# Tuning a minibinder against ribosomal protein bL9

The target was large ribosomal subunit protein bL9 from an unclassified Spirochaetota bacterium.

Target sequence: MKVILVKDIPELGEEGDVVDVRPGYARNYLFPKGLAVENNQFNQNRIKAQRKKFELKKIKKREEAIKLAEELSNLSINITASVAKNDKLFGAIHEADIAKALSDLGYTVEKKNIMLKDPIKALGVYKVPVKIYEDIKAELKVWVVKE

Starting binder: SPMLMRLYRLVRDVHKTSGLRGRARREFAALLKQLERVAQKDGSPANQREANRILDQMADVYLEANA

Predicted structure:
Amino acid sequence: MKVILVKDIPELGEEGDVVDVRPGYARNYLFPKGLAVENNQFNQNRIKAQRKKFELKKIKKREEAIKLAEELSNLSINITASVAKNDKLFGAIHEADIAKALSDLGYTVEKKNIMLKDPIKALGVYKVPVKIYEDIKAELKVWVVKE
Amino acid sequence: SPMLMRLYRLVRDVHKTSGLRGRARREFAALLKQLERVAQKDGSPANQREANRILDQMADVYLEANA
């Protein structure tokens, strides 16, 4: 029996795939759980329309991410820090501090997406990669300056 | 603008410790003078955008020199 998957199912396939399954498995598990639909012309047309709507949404989201990445890559943010006499920080600057500085400027970026290799321990300028969406990254310029 | 003047002074401190030499030092110093002139203006959104543009150029000079 051929069915159209409406969600990704490990070991069966991806959303939109037509797969051959035992009729009992389809009727007793896949259809009641909303995981697949019968492979007929009506359902093919509905699934194709939903996939097109979903793909258009992904394209728009990707376009917004490219715009944001360009905007952030042309931005410099400042973080003030307390320093010892040799320009070493009294503490360190972490991803959370960068996320906070971005939030104060109106940008919501999760700290897990701020790719800071090591905590910042000295004054200077740092280039910090920021994951935005899929493979799209920004290069944020972070100025660590004396208070 | 007091806010922009504070930003200028903070960036000037980075310049003092930068270790920049030659062309990069001259470019950074020239941009710092531009930032000072903008910092002396009011804090309008247009002047804030110009200050940020200059700051971004200065960061690029610093990072390229230390790459």

All structures here were modeled rather than measured, so every effect on binding is a prediction.

## Helix 3 and the target's strands

The first variant replaced L with P at position 63, where the binder's leucine lay against the target's V125, Y126 and K127. This was predicted to be harmful, and the starting design remained the incumbent. No reliable pose emerged, probably because proline both removes leucine's reach and disrupts helical hydrogen bonding.

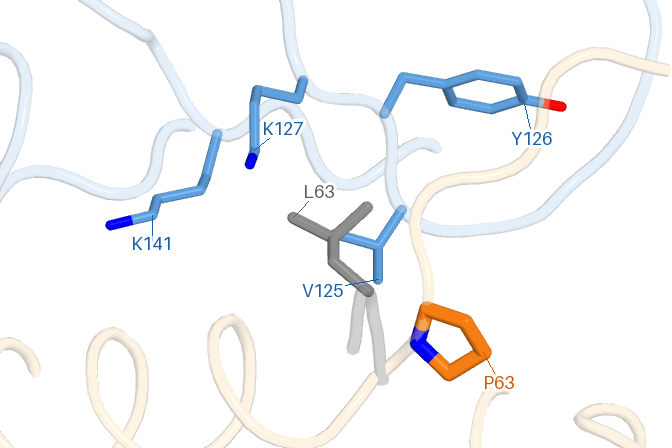
L to P at position 63, overlaid on the earlier pose, with the old side chain gray, the new one orange and target V125, Y126, K127 and K141 blue. Here and below, any dashes link polar atoms that lie close in one sampled model; a bond that most other predictions lack is treated as absent in the text.

N to Y at position 52 changed a residue that only grazed the target's N74, L75 and S76. The replacement was predicted to be harmless, though no improvement. Tyrosine found no lasting contact, suggesting that this position contributed little.

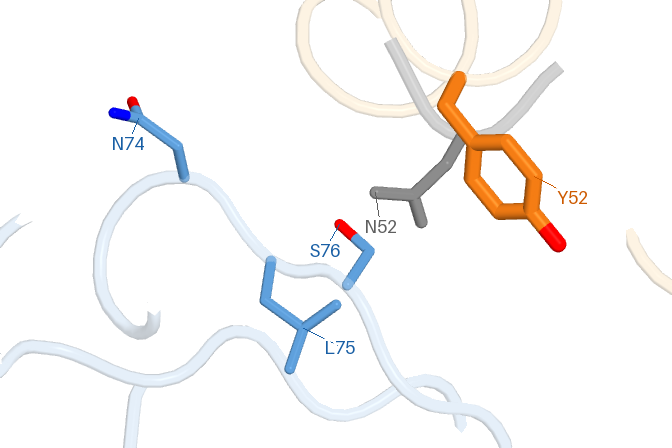
N to Y at position 52, near target N74, L75 and S76.

## Across the three helices

In helix 1, L to I at position 10 altered a side chain resting on the target's T80 and V145. The prediction was a destabilized complex, with no trustworthy placement of the binder. Isoleucine matches leucine in size but branches closer to the backbone, so shape may have mattered here.

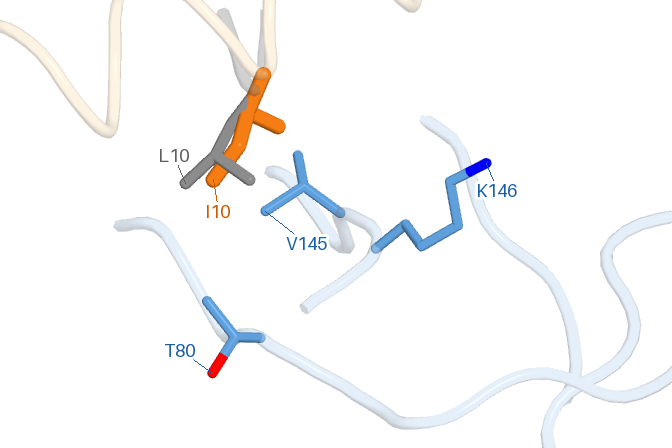
L to I at position 10, with target T80, V145 and K146.

Helix 2 met the target's W143 through a phenylalanine, the subject of F to L at position 28. This replacement was predicted to be harmful and left the pose uncertain. Leucine may have been too small to fill in for an aromatic ring beside the tryptophan.

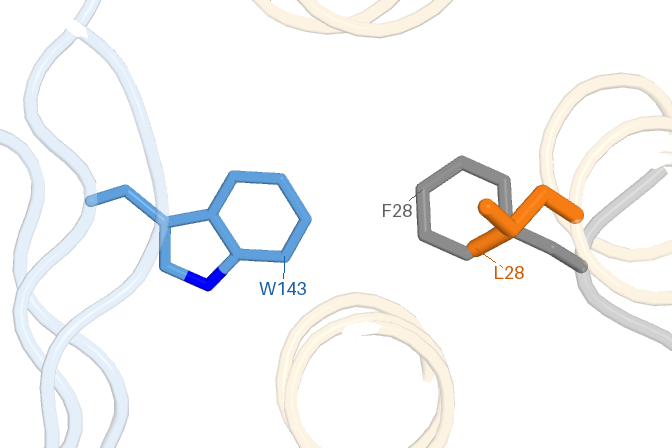
F to L at position 28, beside target W143.

Back in helix 3, N to T at position 52 revisited the asparagine that brushed target residues 74 to 76. It was predicted to be harmless, and the incumbent stayed. Threonine made only glancing contact with the target's N74, again suggesting a tolerant edge position.

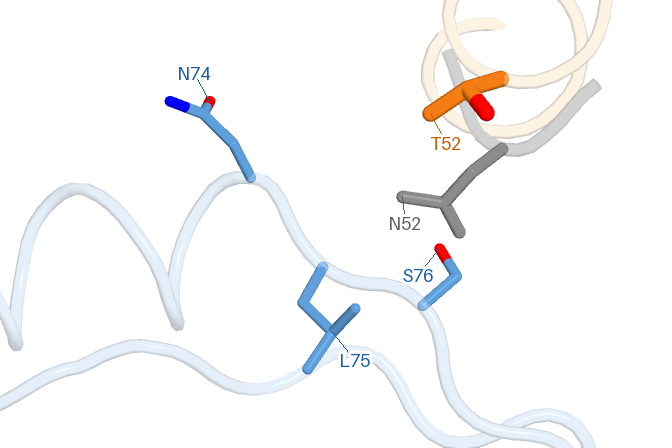
N to T at position 52, near target N74, L75 and S76.

M to F at position 58 exchanged another of the binder's contacts with target W143. Modeling predicted that it would destabilize the complex, and offered no dependable pose. A rigid ring perhaps could not fit where flexible methionine had.

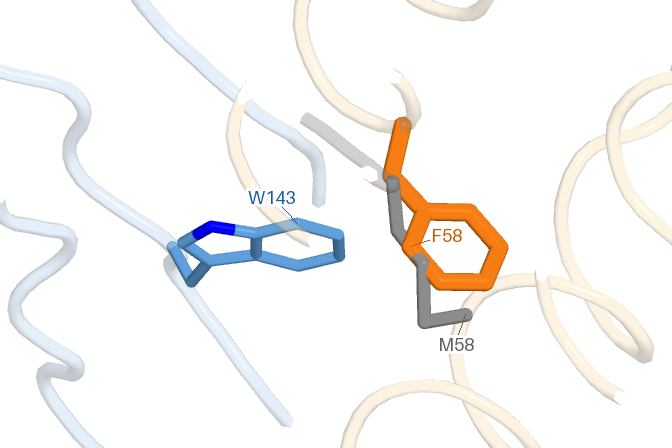
M to F at position 58, beside target W143.

The replacement D to N at position 56 involved an aspartate that formed a salt bridge with the target's K141. It was predicted to be helpful, and this variant became the incumbent. Asparagine packed against target N74 and L75 and formed hydrogen bonds with the N74 backbone and with S76. An amide can donate as well as accept hydrogen bonds, which may have suited this polar patch. The binder also still had D60 available to pair with the lysine.

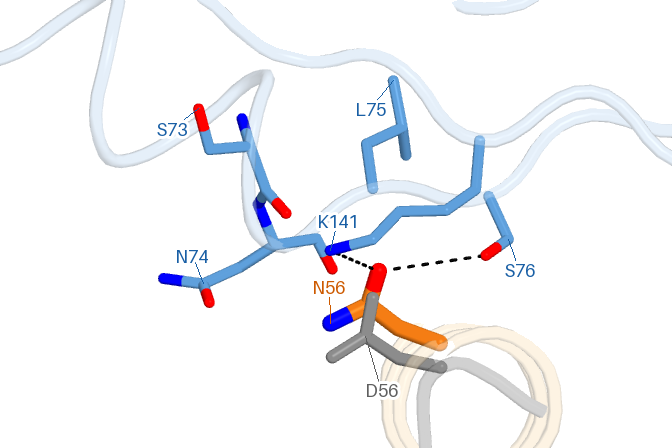
D to N at position 56, among target S73, N74, L75, S76 and K141.

## The surface around target W143 and V125

With N56 in place, the next variant made V to L at position 14, where the helix 1 valine touched the target's W143. This was predicted to stabilize the complex greatly, and L14 joined the incumbent. Leucine reached target L123, G124 and V145 as well as W143, so its extra length likely covered more of this largely nonpolar surface. Elsewhere, binder T17 gained a hydrogen bond to target D87, while binder N56 lost its bond to the N74 backbone.

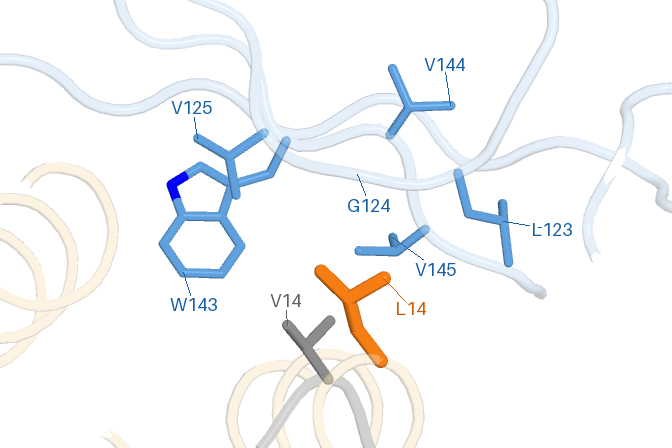
V to L at position 14, with target L123, G124, V125, W143, V144 and V145.

L to V at position 63 returned to the leucine spanning the target's V125, Y126 and K127. The predicted effect was harmful. Valine kept V125 and K127 but lost Y126. Taken with the proline result, this suggested a need for leucine's length, its ease in forming a helix, or both.

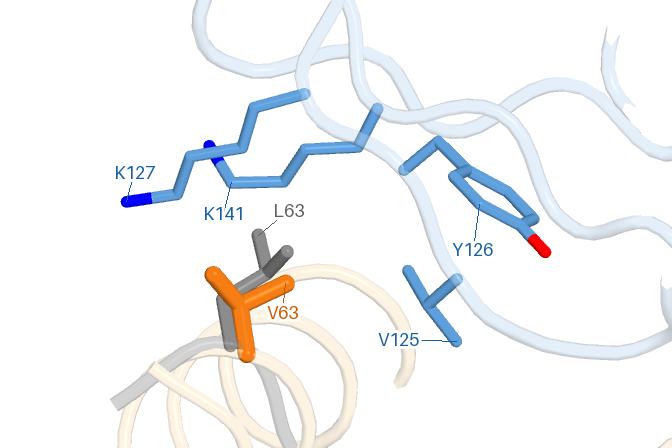
L to V at position 63, with target V125, Y126, K127 and K141.

Next door, Y to M at position 62 changed a tyrosine lying over the target's G124 and V125. The replacement was predicted to destabilize the complex. Methionine touched only V125. Glycine leaves the backbone exposed, and a flat ring probably covered it better than a narrow chain could.

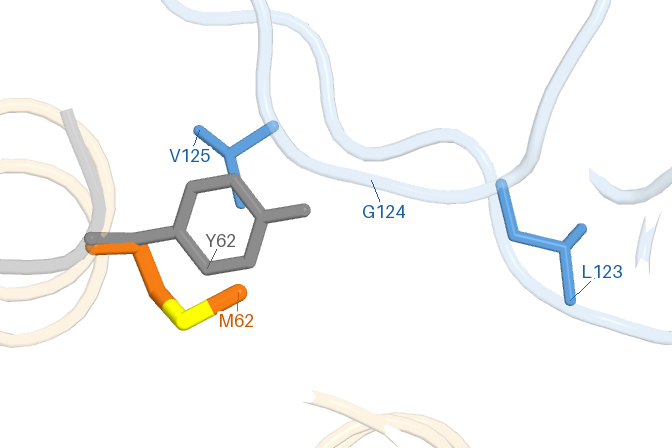
Y to M at position 62, with target L123, G124 and V125.

In helix 1, V to R at position 11 replaced a valine that sat against target W143. This was predicted to be harmful. Arginine retained that contact and added a hydrogen bond to target N78, but binder L14 lost touch with target L123, and binder N52 lost hydrogen bonds to the target backbone at N74 and S76. Accommodating the long side chain apparently cost more than the new bond returned.

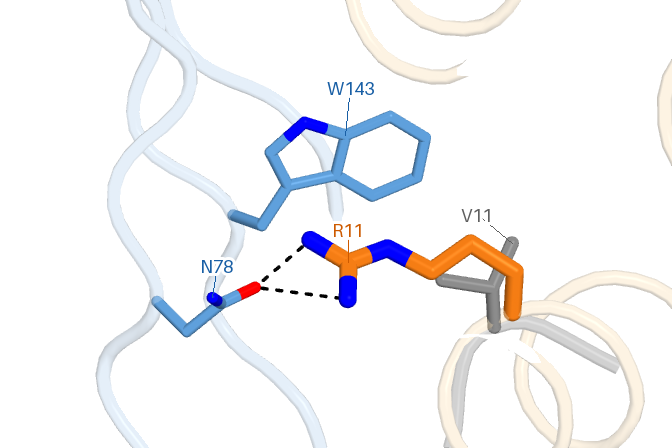
V to R at position 11, with target N78 and W143.

## Helix 3 beside target S76 and K141

L to Q at position 55 changed a leucine whose contact in the incumbent was target W143. The replacement was predicted to be helpful and was carried forward with N56 and L14. Glutamine still leaned on W143, while also packing against target S76 and hydrogen bonding to target N78. It seemed well matched to a boundary where an aromatic surface meets polar side chains.

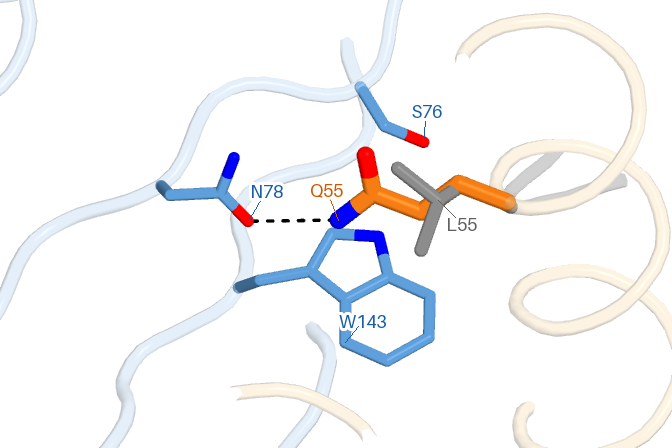
L to Q at position 55, with target S76, N78 and W143.

Q to E at position 55 then put a charge on that contact with target S76, N78 and W143. A strong destabilization was predicted. The binder shifted, and glutamate hydrogen bonded to S76 and W143 and packed on K141 and W143, but the N78 bond was gone. Binder L10, G19 and N52 gained contacts, while L14, T17 and N56 lost their packing on target V145, D87 and N74, respectively. A partly buried charge may have been hard to accommodate in the original pose.

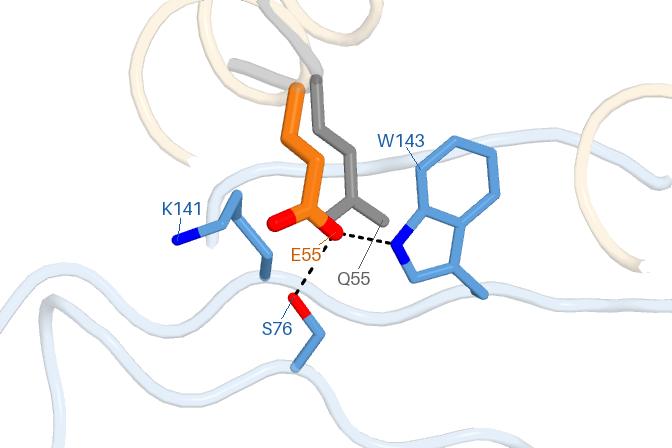
Q to E at position 55, with the old binder overlaid on the new pose and target S76, K141 and W143 drawn.

One helical turn along, A to G at position 59 removed a methyl group nestled against the target's K141 and W143. This was predicted to be harmless, and the incumbent kept its alanine. Glycine only skimmed target V125, K141 and W143, while binder L63 picked up a contact with K141, possibly compensating.

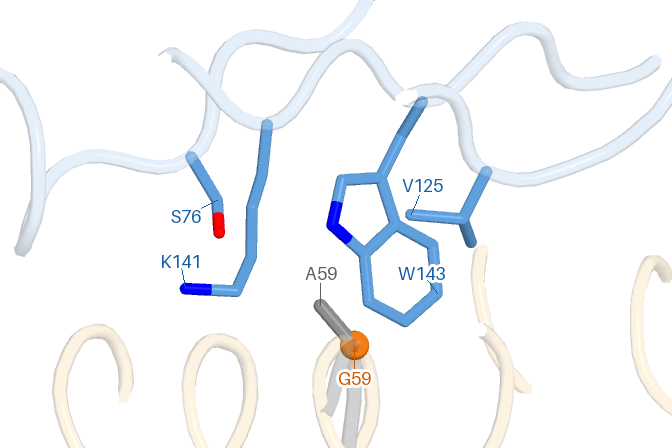
A to G at position 59, with target S76, V125, K141 and W143.

A to K at position 59 swapped the same small contact with target K141 and W143 for a long, charged side chain. The replacement was predicted to be very harmful, and no convincing pose was found. Lysine likely lacked room, and its charge may have been repelled by K141.

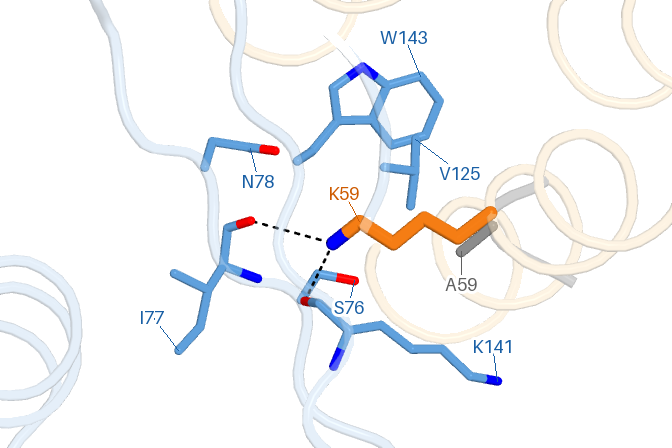
A to K at position 59, with target S76, I77, N78, V125, K141 and W143.

Another variant tried A to P at position 59, again facing target K141 and W143. It was predicted to destabilize the complex severely, leaving the binder's placement unresolved. Since glycine was tolerated, proline's ring probably distorted the helix or crowded the interface.

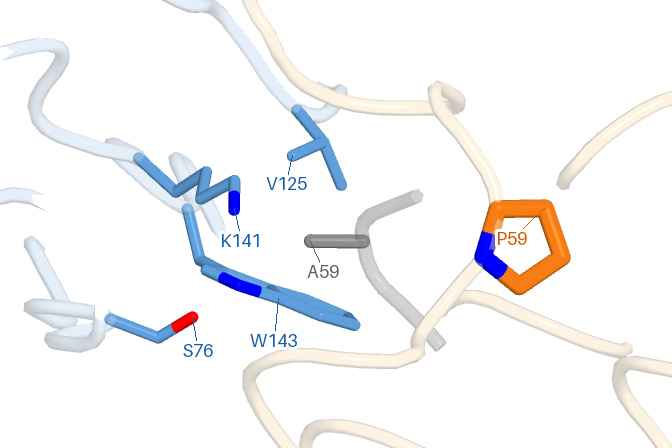
A to P at position 59, overlaid on the earlier pose, with target S76, V125, K141 and W143.

Q to R at position 55 replaced the glutamine bridging the target's S76, N78 and W143. The prediction was strongly harmful, with no credible pose. Both charged residues tried here fared much worse than glutamine, hinting at a preference for neutrality, although arginine's bulk may also have mattered.

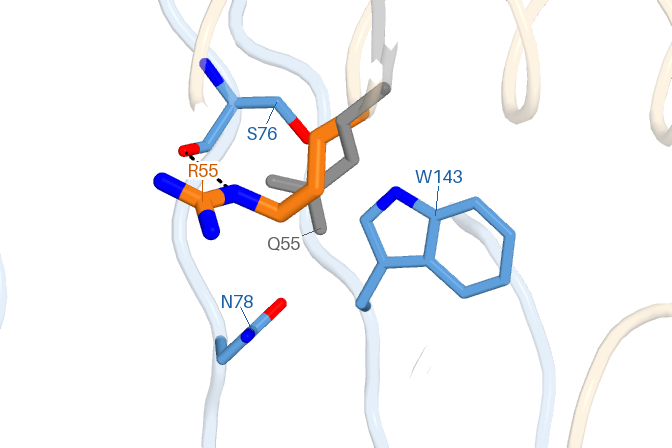
Q to R at position 55, with target S76, N78 and W143.

## The whole interface

The best design combined D to N at position 56, V to L at position 14 and L to Q at position 55. It was predicted to form a much more stable complex than the starting binder, with a confidently modeled interface.

Final binder: SPMLMRLYRLVRDLHKTSGLRGRARREFAALLKQLERVAQKDGSPANQREANRIQNQMADVYLEANA

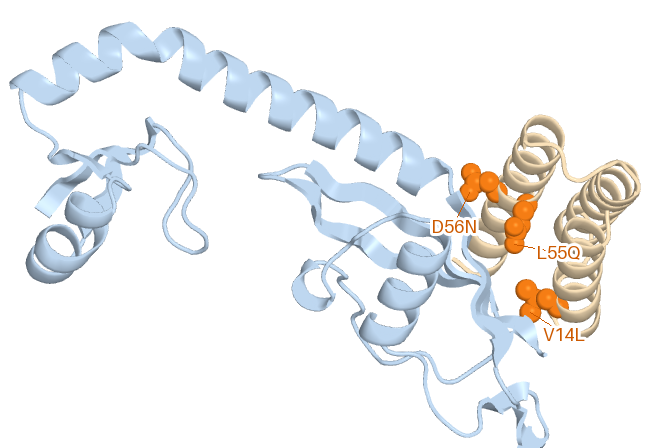
The final complex, with the target pale blue, the binder pale orange and the changed side chains as orange spheres.

The predictions favored a binder that surrounded the target's W143 with well-fitted side chains: V11, L14, F28, M58 and A59. Leucine at position 14 extended that packing to target L123, G124 and V145. On the flanks, the binder's L10 suited T80 and V145, its Y62 ring covered G124 and V125, and its L63 spanned V125 to K127.

Along the polar border, the models preferred neutral amides. Binder Q55 reached target N78, and binder N56 ended up against target N74 and hydrogen bonded to K141. Untested salt bridges joined binder D60 to target K141 and binder R6 to target E147.

Position 52 appeared permissive, whereas position 59 accepted only the small alanine and glycine. The predictions argued against proline at 59 or 63, the charged residues tried at 11, 55 and 59, and even modest changes of shape among the hydrophobic contacts at 10, 28, 58, 62 and 63.